Target, a hemopexin repeat-containing protein from Bacillota (possibly a single domain of it): MSSIKSAIMWPNGKIYFFDGLHSTYYTFDIQSEQYDPNPKPMSDFPGLDGISIEGAIVWPTVPPLLPPPFENAYFFSSDKWYNYKIGSGLEASSPLPTKLNFQGVLPGPNGDYCIHAAMFGPDPFVYFFQYDRYYKYDVLTNRVVHGYPCLIKDDWRGVWTTGQNLTAAFVWPKLIDLRMKIYFFTPTLYMRYDVLSKKVDDGYPKPISGKWIP

Starting design, a 92-residue minibinder: MSEEERDRELERRIEALEAFRIAFEFSFEKQYEETLEELLRKLAEADEEEREEILEKIEELEELHEFFRSIMRKFKRYIRRRRRRLRRRRRR

Folding the sequences together gives this model.
Amino acid sequence: MSSIKSAIMWPNGKIYFFDGLHSTYYTFDIQSEQYDPNPKPMSDFPGLDGISIEGAIVWPTVPPLLPPPFENAYFFSSDKWYNYKIGSGLEASSPLPTKLNFQGVLPGPNGDYCIHAAMFGPDPFVYFFQYDRYYKYDVLTNRVVHGYPCLIKDDWRGVWTTGQNLTAAFVWPKLIDLRMKIYFFTPTLYMRYDVLSKKVDDGYPKPISGKWIP
Amino acid sequence: MSEEERDRELERRIEALEAFRIAFEFSFEKQYEETLEELLRKLAEADEEEREEILEKIEELEELHEFFRSIMRKFKRYIRRRRRRLRRRRRR
């Protein structure tokens, strides 16, 4: 049974799911809502093969209404941050310490500045998920908003029910049943969260396998 | 990084975030308008049983729309505040 370590919603209309062995990925087409059953090699992402990708996010920029380079994908692994320029590859300066570049994110129990999942919210903030807690991150000031971290179970009702770390989250770009939804992922399960009612929908969690990946 | 370089980078980030807000708002409003039009067409052809269900769906959609507009007002206010601070710094 397949598991995922991370996922990222890419500007080309696909979601990339990175497997837990960090040697392959699967794709899911957002428009058709169909996955490609064929695994693909991480060598397609030069500089990221061999890295255990955790949090991953396309940083909040709009593809290409403005002069390049406004599109960056951020990948997190352990206490390091990798800045990947979409269309160009990993920046030569990567990786850099998460501690020095994402002010206000606190270390986990062992002193590591990890980010397990990242999402651009339906508001002008990025959300970082770390174990059972999360951060609200201000992209204009480059720091965590005062009062964070908070517990996932307190503010994302139903999301922290599996006991597994989140591996991905993203706001779905289409309305579902007249509602705005966020999908949250663990290594094997996903949850559909309703932004207005602020809870996971009935019938979740569900297996990732067979819906998002083979 | 110099103050001037920091200010230019902040301005770029503000512009990128505003461009995202505009695209996000446009995408949502288009989906809202299309959904409402479909519901109104169904309402025009509905029998009594269907009418109540469709009216409930329209009410749910309007609640979502008001929530979304609230988010956009906060988004716009946030950007406006950051632009104002940047302008004050540059005038000195």

The site is largely nonpolar and built mostly from loops. The binder meets it with two helices, which share two patches of the target. One comprises F120, P122–F125 and D138–L140, with P60 and T61 nearby. The other comprises P173–L175, L178–M180, V195 and L196. All substitutions are in the binder, and the starting design serves as the first lead. The structures and binding effects described here, however plausible, are computed rather than measured.

## Step 1: R13→Q, F28→L, F75→L

This triple variant is predicted to bind far less tightly than the current lead. In helix 1, R13 only grazes target V139, L140 and N142, while F28 rests on target L175 and M180. In helix 2, F75 lies against target D123 and P124. The variant yields no reliable pose. Shrinking two aromatic contacts at once is a plausible cause, but the three effects cannot be separated.

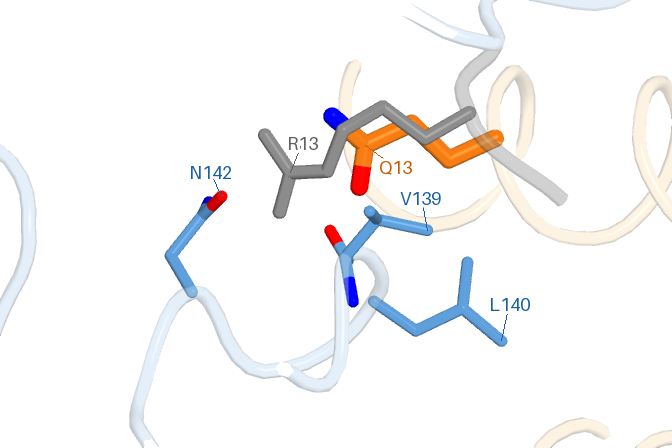
R13→Q beside target V139, L140 and N142, with the old side chain in gray, the new one in orange and target residues in blue. The close-ups each come from a single predicted structure, whose polar contacts are dashed; the text goes by what most predictions agree on, which may be fewer bonds.

## Step 2: F28→Y

With F28→Y alone, the modelled complex seems much more loosely bound. Again the binder has no dependable placement. Tyrosine adds only a hydroxyl to the ring that lies on target L175 and M180, and that polar group may be costly to accommodate among nonpolar neighbours.

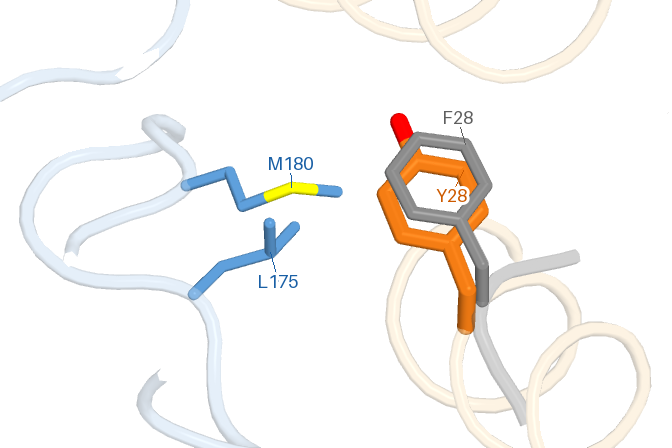
F28→Y with target L175 and M180.

## Step 3: F24→S

The predicted consequence of F24→S is greatly weakened binding. From helix 1, F24 lies against target P122, a favourable kind of pairing between an aromatic face and a proline ring. Serine, small and polar, makes no lasting contact with the target and probably leaves that surface uncovered.

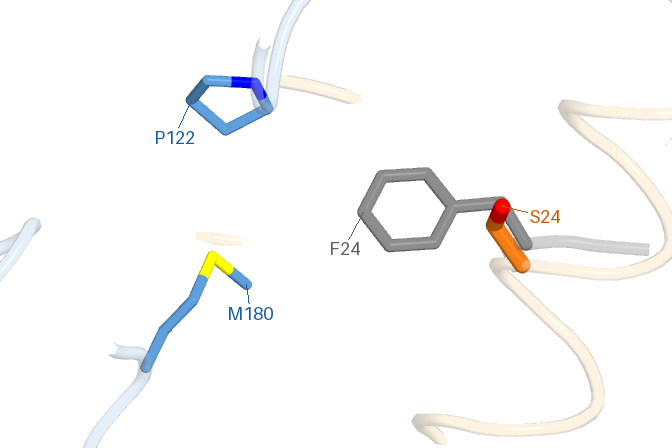
F24→S with target P122 and M180.

## Step 4: R13→I, F20→M, E63→I

This variant is expected to bind far less tightly than the current lead. Locally, helix 1 gains: I13 settles on target V139 and L140, and M20 keeps the contact of F20 with target F120 while adding P60. In helix 2, however, I63 loses the hold that E63 has on target L196. The binder's F24, F28 and K57 also part from target P122, M180 and L178, respectively. New nonpolar contacts may thus come at the expense of the wider fit.

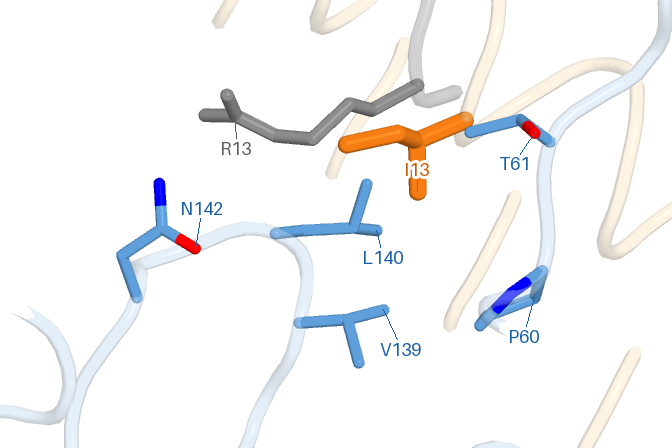
R13→I with target P60, T61, V139, L140 and N142.

## Step 5: F24→L

With F24→L, the computed complex seems much looser. Leucine is hydrophobic, yet like serine it fails to hold target P122. The binder's A19 and I71 pick up contacts, but L17 leaves target F120, and both F28 and Q31 lose their packing against target L175. Position 24 appears to need the reach or flat face of the ring.

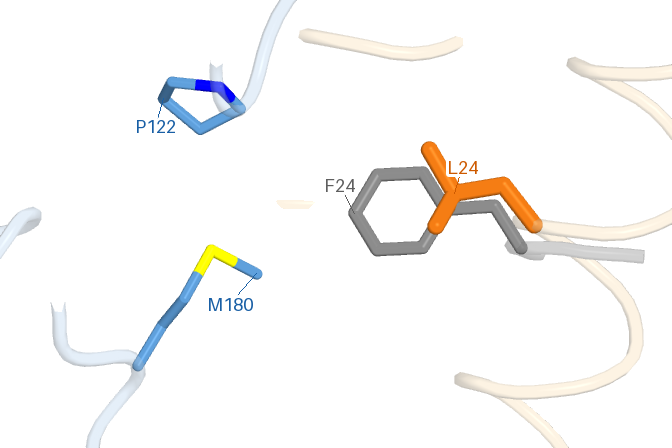
F24→L with target P122 and M180.

## Step 6: Y78→F

The expected consequence of Y78→F is sharply weakened binding. In helix 2, Y78 contacts target P124, D138 and L140 and forms a hydrogen bond to D138. Phenylalanine keeps the packing and adds target F125, but cannot make the hydrogen bond. In this sequence context, the extra contact apparently does not repay that loss.

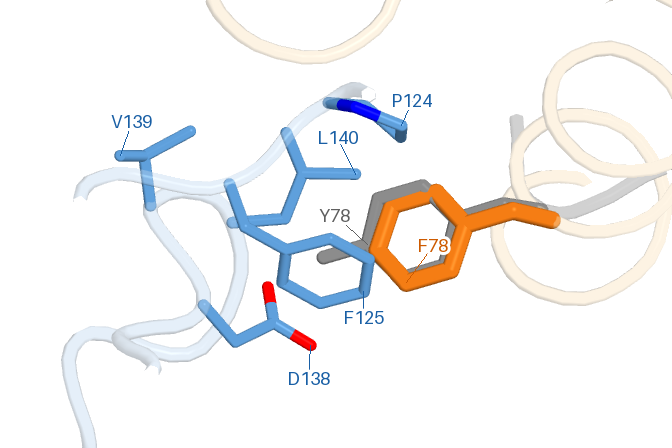
Y78→F with target P124, F125, D138, V139 and L140.

## Step 7: K57→V

The K57→V variant is predicted to bind far less tightly than the current lead. K57, in helix 2, lies against target L178, which valine scarcely reaches. Valine is short, branched at the β-carbon and a poorer helix former than lysine. These properties may contribute, although one diminished contact hardly explains so large an effect.

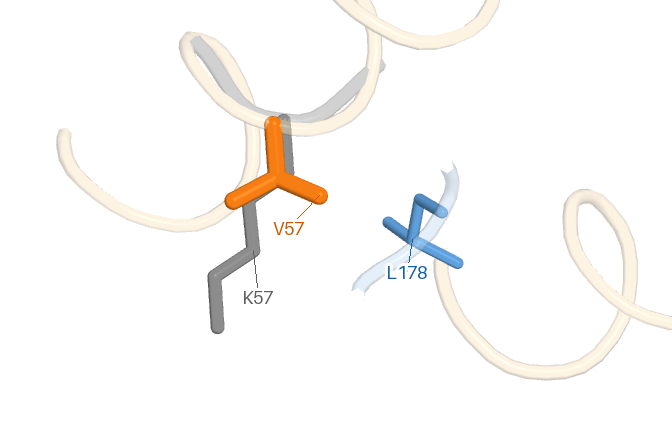
K57→V with target L178.

## Step 8: F75→W

With F75→W, the modelled complex seems more tightly bound. Tryptophan retains the contacts of phenylalanine with target D123 and P124, extends to F120, and forms a hydrogen bond to the backbone of P122. The indole offers both a broader surface and an NH donor, which probably suits a proline-rich loop with an available carbonyl. This variant becomes the current lead.

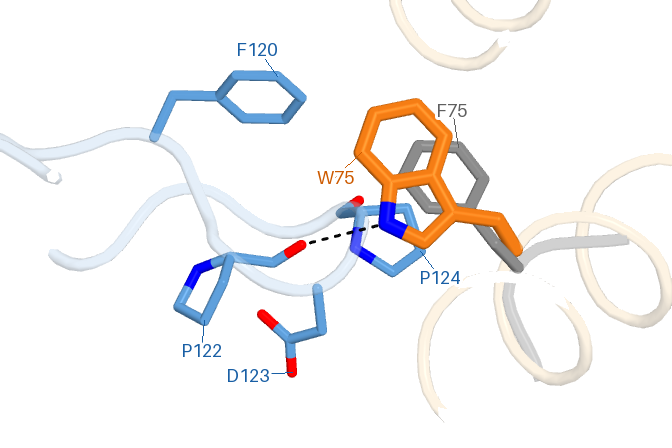
F75→W with target F120, P122, D123 and P124.

## Step 9: F28→Y

The predicted consequence of F28→Y, now alongside W75, is weakened binding. This time a pose is obtained, and Y28 occupies the usual place on target L175 and M180. Elsewhere, the binder's L17, F24 and L64 lose target P124, P122 and M180, respectively. Making room for the hydroxyl may disturb the seating of both helices.

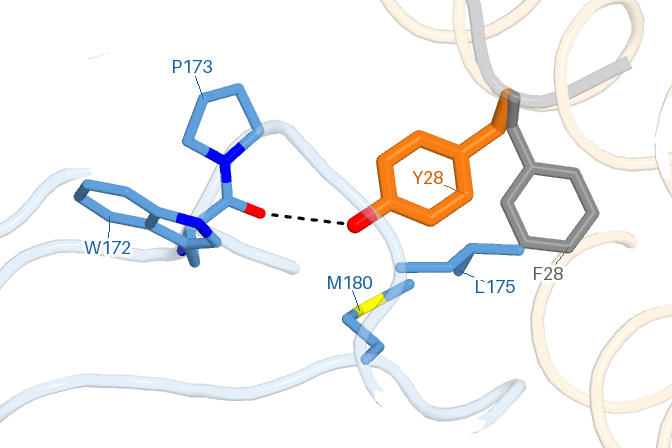
F28→Y with target W172, P173, L175 and M180.

## Step 10: K57→N

The K57→N variant is expected to bind about as well as the current lead. Asparagine still contacts target L178, suggesting that neither the charge nor the full length of lysine is required. The contrast with valine may reflect whether that contact survives, though the two are tested in different backgrounds. The lead keeps K57.

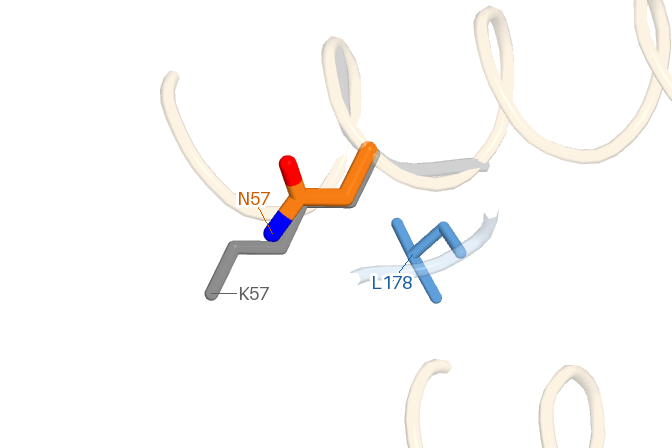
K57→N with target L178.

## Step 11: F67→V

With F67→V, the computed complex seems far more loosely bound. F67, in helix 2, spans target V195 and L196, whereas valine reaches only L196. The binder's F24 and I71 also lose target P122. The large ring probably supports the fit beyond its immediate neighbours.

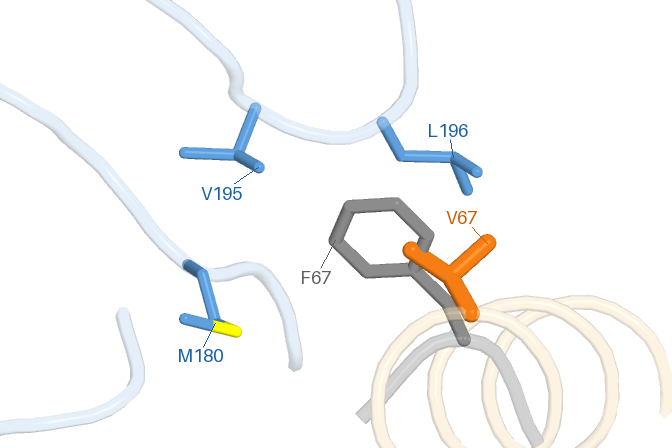
F67→V with target M180, V195 and L196.

## Step 12: F28→Y, T35→L, E60→I

The predicted consequence of these three substitutions is weakened binding. Y28 now forms a hydrogen bond to the backbone of target W172 and adds P173 to its contacts. In helix 1, L35 covers target L175 and L178, where threonine only brushes L178. In helix 2, I60 gives up the faint contact of E60 with that same leucine.

The binder's Y32, L61 and L64 gain contacts in this region, but F24, K57 and E63 lose target P122, L178 and L196, respectively. As in step 4, local gains accompany losses elsewhere, and even a hydrogen-bonded Y28 does not bring this combination level with the lead.

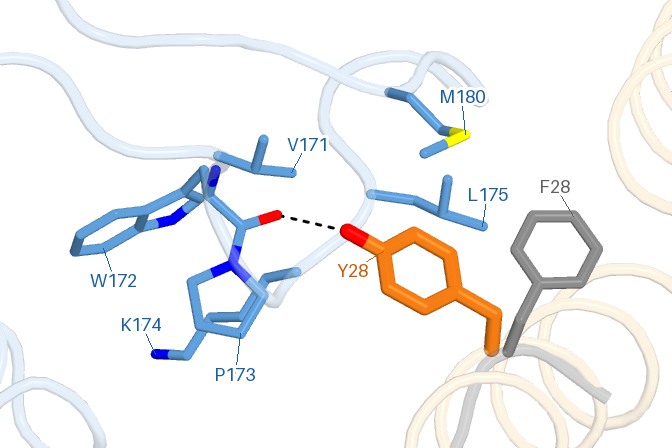
F28→Y with target V171, W172, P173, K174, L175 and M180.

## Step 13: R13→K, W75→Y, R82→K

This variant is predicted to bind far less tightly than the current lead. R13, which in this lead rests on target T61, gives way to a lysine that only skims L140 and N142. Y75 preserves the hydrogen bond to the target P122 backbone but no longer reaches F120. In helix 2, K82 retains both the salt bridge of arginine to target D138 and its contact with L140. The binder's A16 and L17 also lose contacts. With these polar bonds intact, lost packing is the likelier explanation, though no single substitution can be blamed.

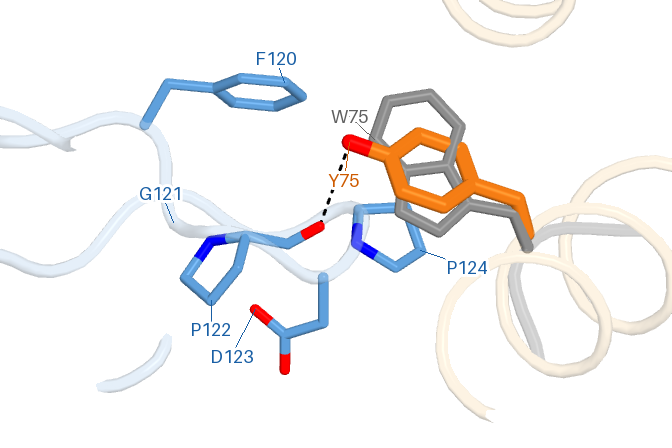
W75→Y with target F120, G121, P122, D123 and P124.

## Step 14: R12→H, Q31→I, R82→Q

With these substitutions, the modelled complex seems much more loosely bound. No reliable pose emerges. In the lead, R12 of helix 1 is only marginally in contact with target P63, but Q31, on the same helix, forms hydrogen bonds to the backbone of target P173 and L175. Isoleucine cannot make these bonds, and neutral Q82 cannot form a salt bridge with target D138. The variant may therefore lose a polar anchor in each patch.

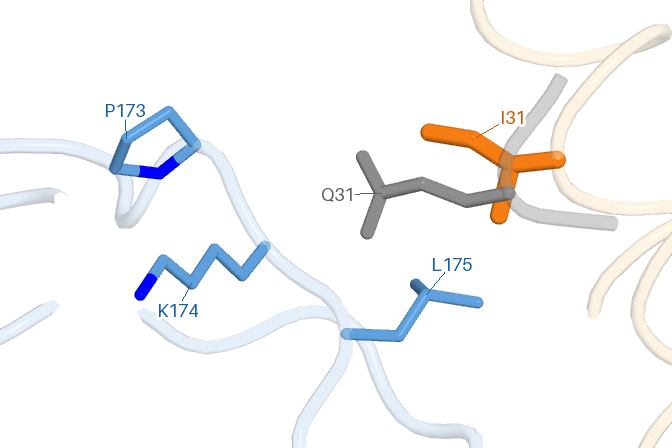
Q31→I with target P173, K174 and L175.

## Step 15: R13→K, F20→I, Y78→F

The predicted consequence of this combination is strengthened binding. K13 keeps the contact with target T61. F20 in this lead touches only target P60, whereas I20 reaches both P60 and F120. F78 stays on target P124, F125 and L140 but gives up D138, while the binder's L17 and I71 lose target P124 and P122, respectively.

Y78→F is strongly unfavourable in step 6, so its effect either depends on context or is outweighed here. A better fit of I20 near target F120, which W75 also contacts, is plausible but is not tested separately. All three substitutions join W75 in the new lead.

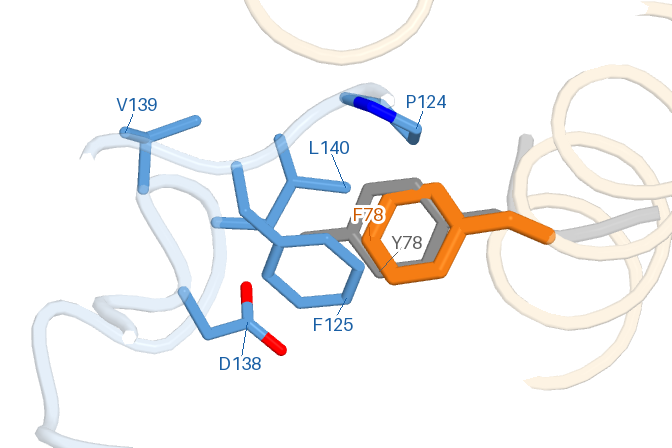
Y78→F with target P124, F125, D138, V139 and L140.

## Step 16: F28→Y, W75→Y, R82→K

This variant is expected to bind far less tightly than the current lead. Y28 keeps target L175 but loses M180, and the binder's L64 loses both. Y75 holds only target D123 and P124, whereas W75 also covers F120 and P122. K82 remains on target L140, this time without the salt bridge to D138. Each substitution is chemically conservative, yet together they thin the contacts in both patches.

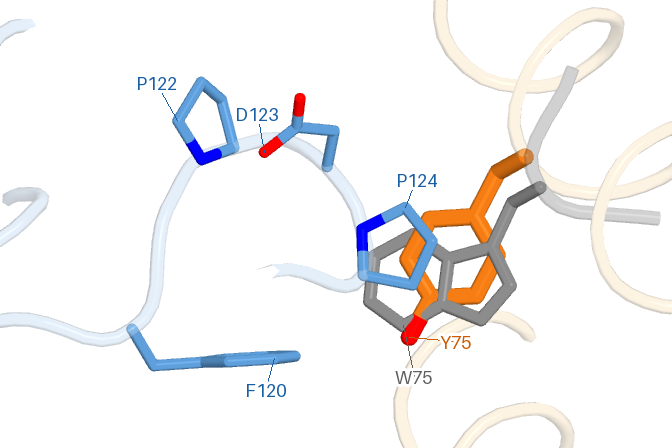
W75→Y with target F120, P122, D123 and P124.

## Step 17: Q31→N, I71→N, R82→E

With these substitutions, the computed complex seems much looser. N31, one methylene shorter than glutamine, loses the backbone hydrogen bonds and only grazes target P173. In helix 2, N71 gives up the light contacts of isoleucine with target P122 and M180. E82 still touches target L140, but replaces the salt bridge with a probably repulsive charge near D138. The binder's A16 gains target V62 and P63 as L17 leaves T61, an exchange that apparently offers little compensation.

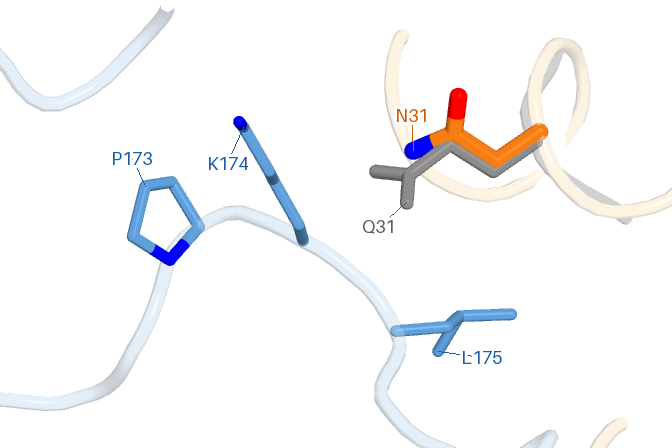
Q31→N with target P173, K174 and L175.

## Step 18: K13→V, E60→D, F78→L

The predicted consequence of these substitutions is greatly weakened binding. V13 keeps target T61 and adds V139 and L140. However, the binder's E60 forms a salt bridge with target R179 in this lead, and the shorter aspartate loses it. L78 holds target P124 and L140 but not F125. The binder's A16 and T35 gain contacts, while L17 loses one. Reduced reach at positions 60 and 78 may outweigh the added packing.

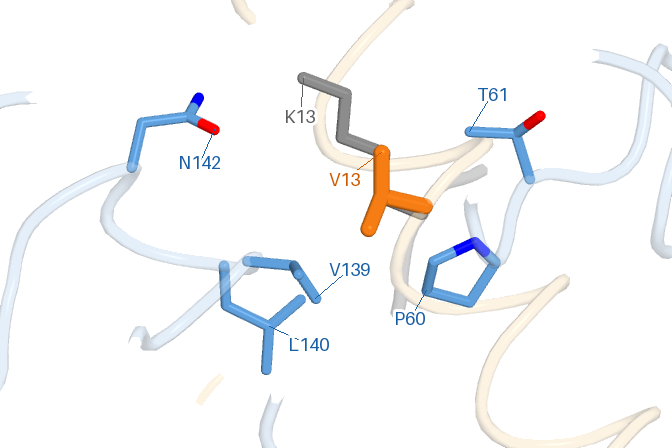
K13→V with target P60, T61, V139, L140 and N142.

## What the target favours

The best design is the lead from step 15, carrying R13→K, F20→I, F75→W and Y78→F. It has a confidently modelled interface and is predicted to bind far more tightly than the starting design.

Final sequence: MSEEERDRELERKIEALEAIRIAFEFSFEKQYEETLEELLRKLAEADEEEREEILEKIEELEELHEFFRSIMRKWKRFIRRRRRRLRRRRRR

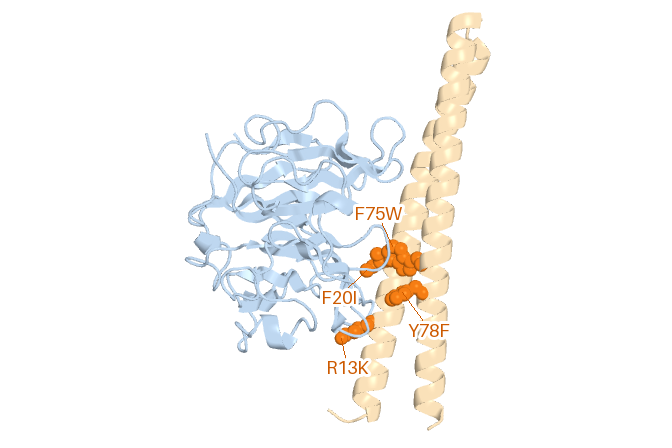
The final complex, with the target in pale blue, the binder in pale orange and the side chains that differ from the start as orange spheres.

The predictions favour large aromatic side chains at four binder positions: F24 on target P122 and M180, F28 on L175 and M180, F67 on M180, V195 and L196, and W75 across F120 and P122–P124. Tryptophan at 75 is the only gain traced to a single substitution. In the final model its contact is packing alone, so breadth may matter more than its hydrogen bond. The binder's L17, I20, L64 and F78 extend this nonpolar surface, although I20 and F78, like K13, are favoured only as part of a combination.

Around this surface, the models favour polar side chains long enough to reach their partners: Q31 to the target backbone at P173 and L175, E60 to target R179, and R82 to target D138. The support for these comes from combined substitutions and is less direct. Position 57 accepts lysine or asparagine against target L178.

The predictions argue against smaller side chains at 24 and 67, tyrosine at 28, valine at 57, and removing the hydroxyl of Y78 from the otherwise unchanged starting design. They also caution against adding local hydrophobic contacts at the cost of established ones, since this target appears to prefer both helices seated across both patches.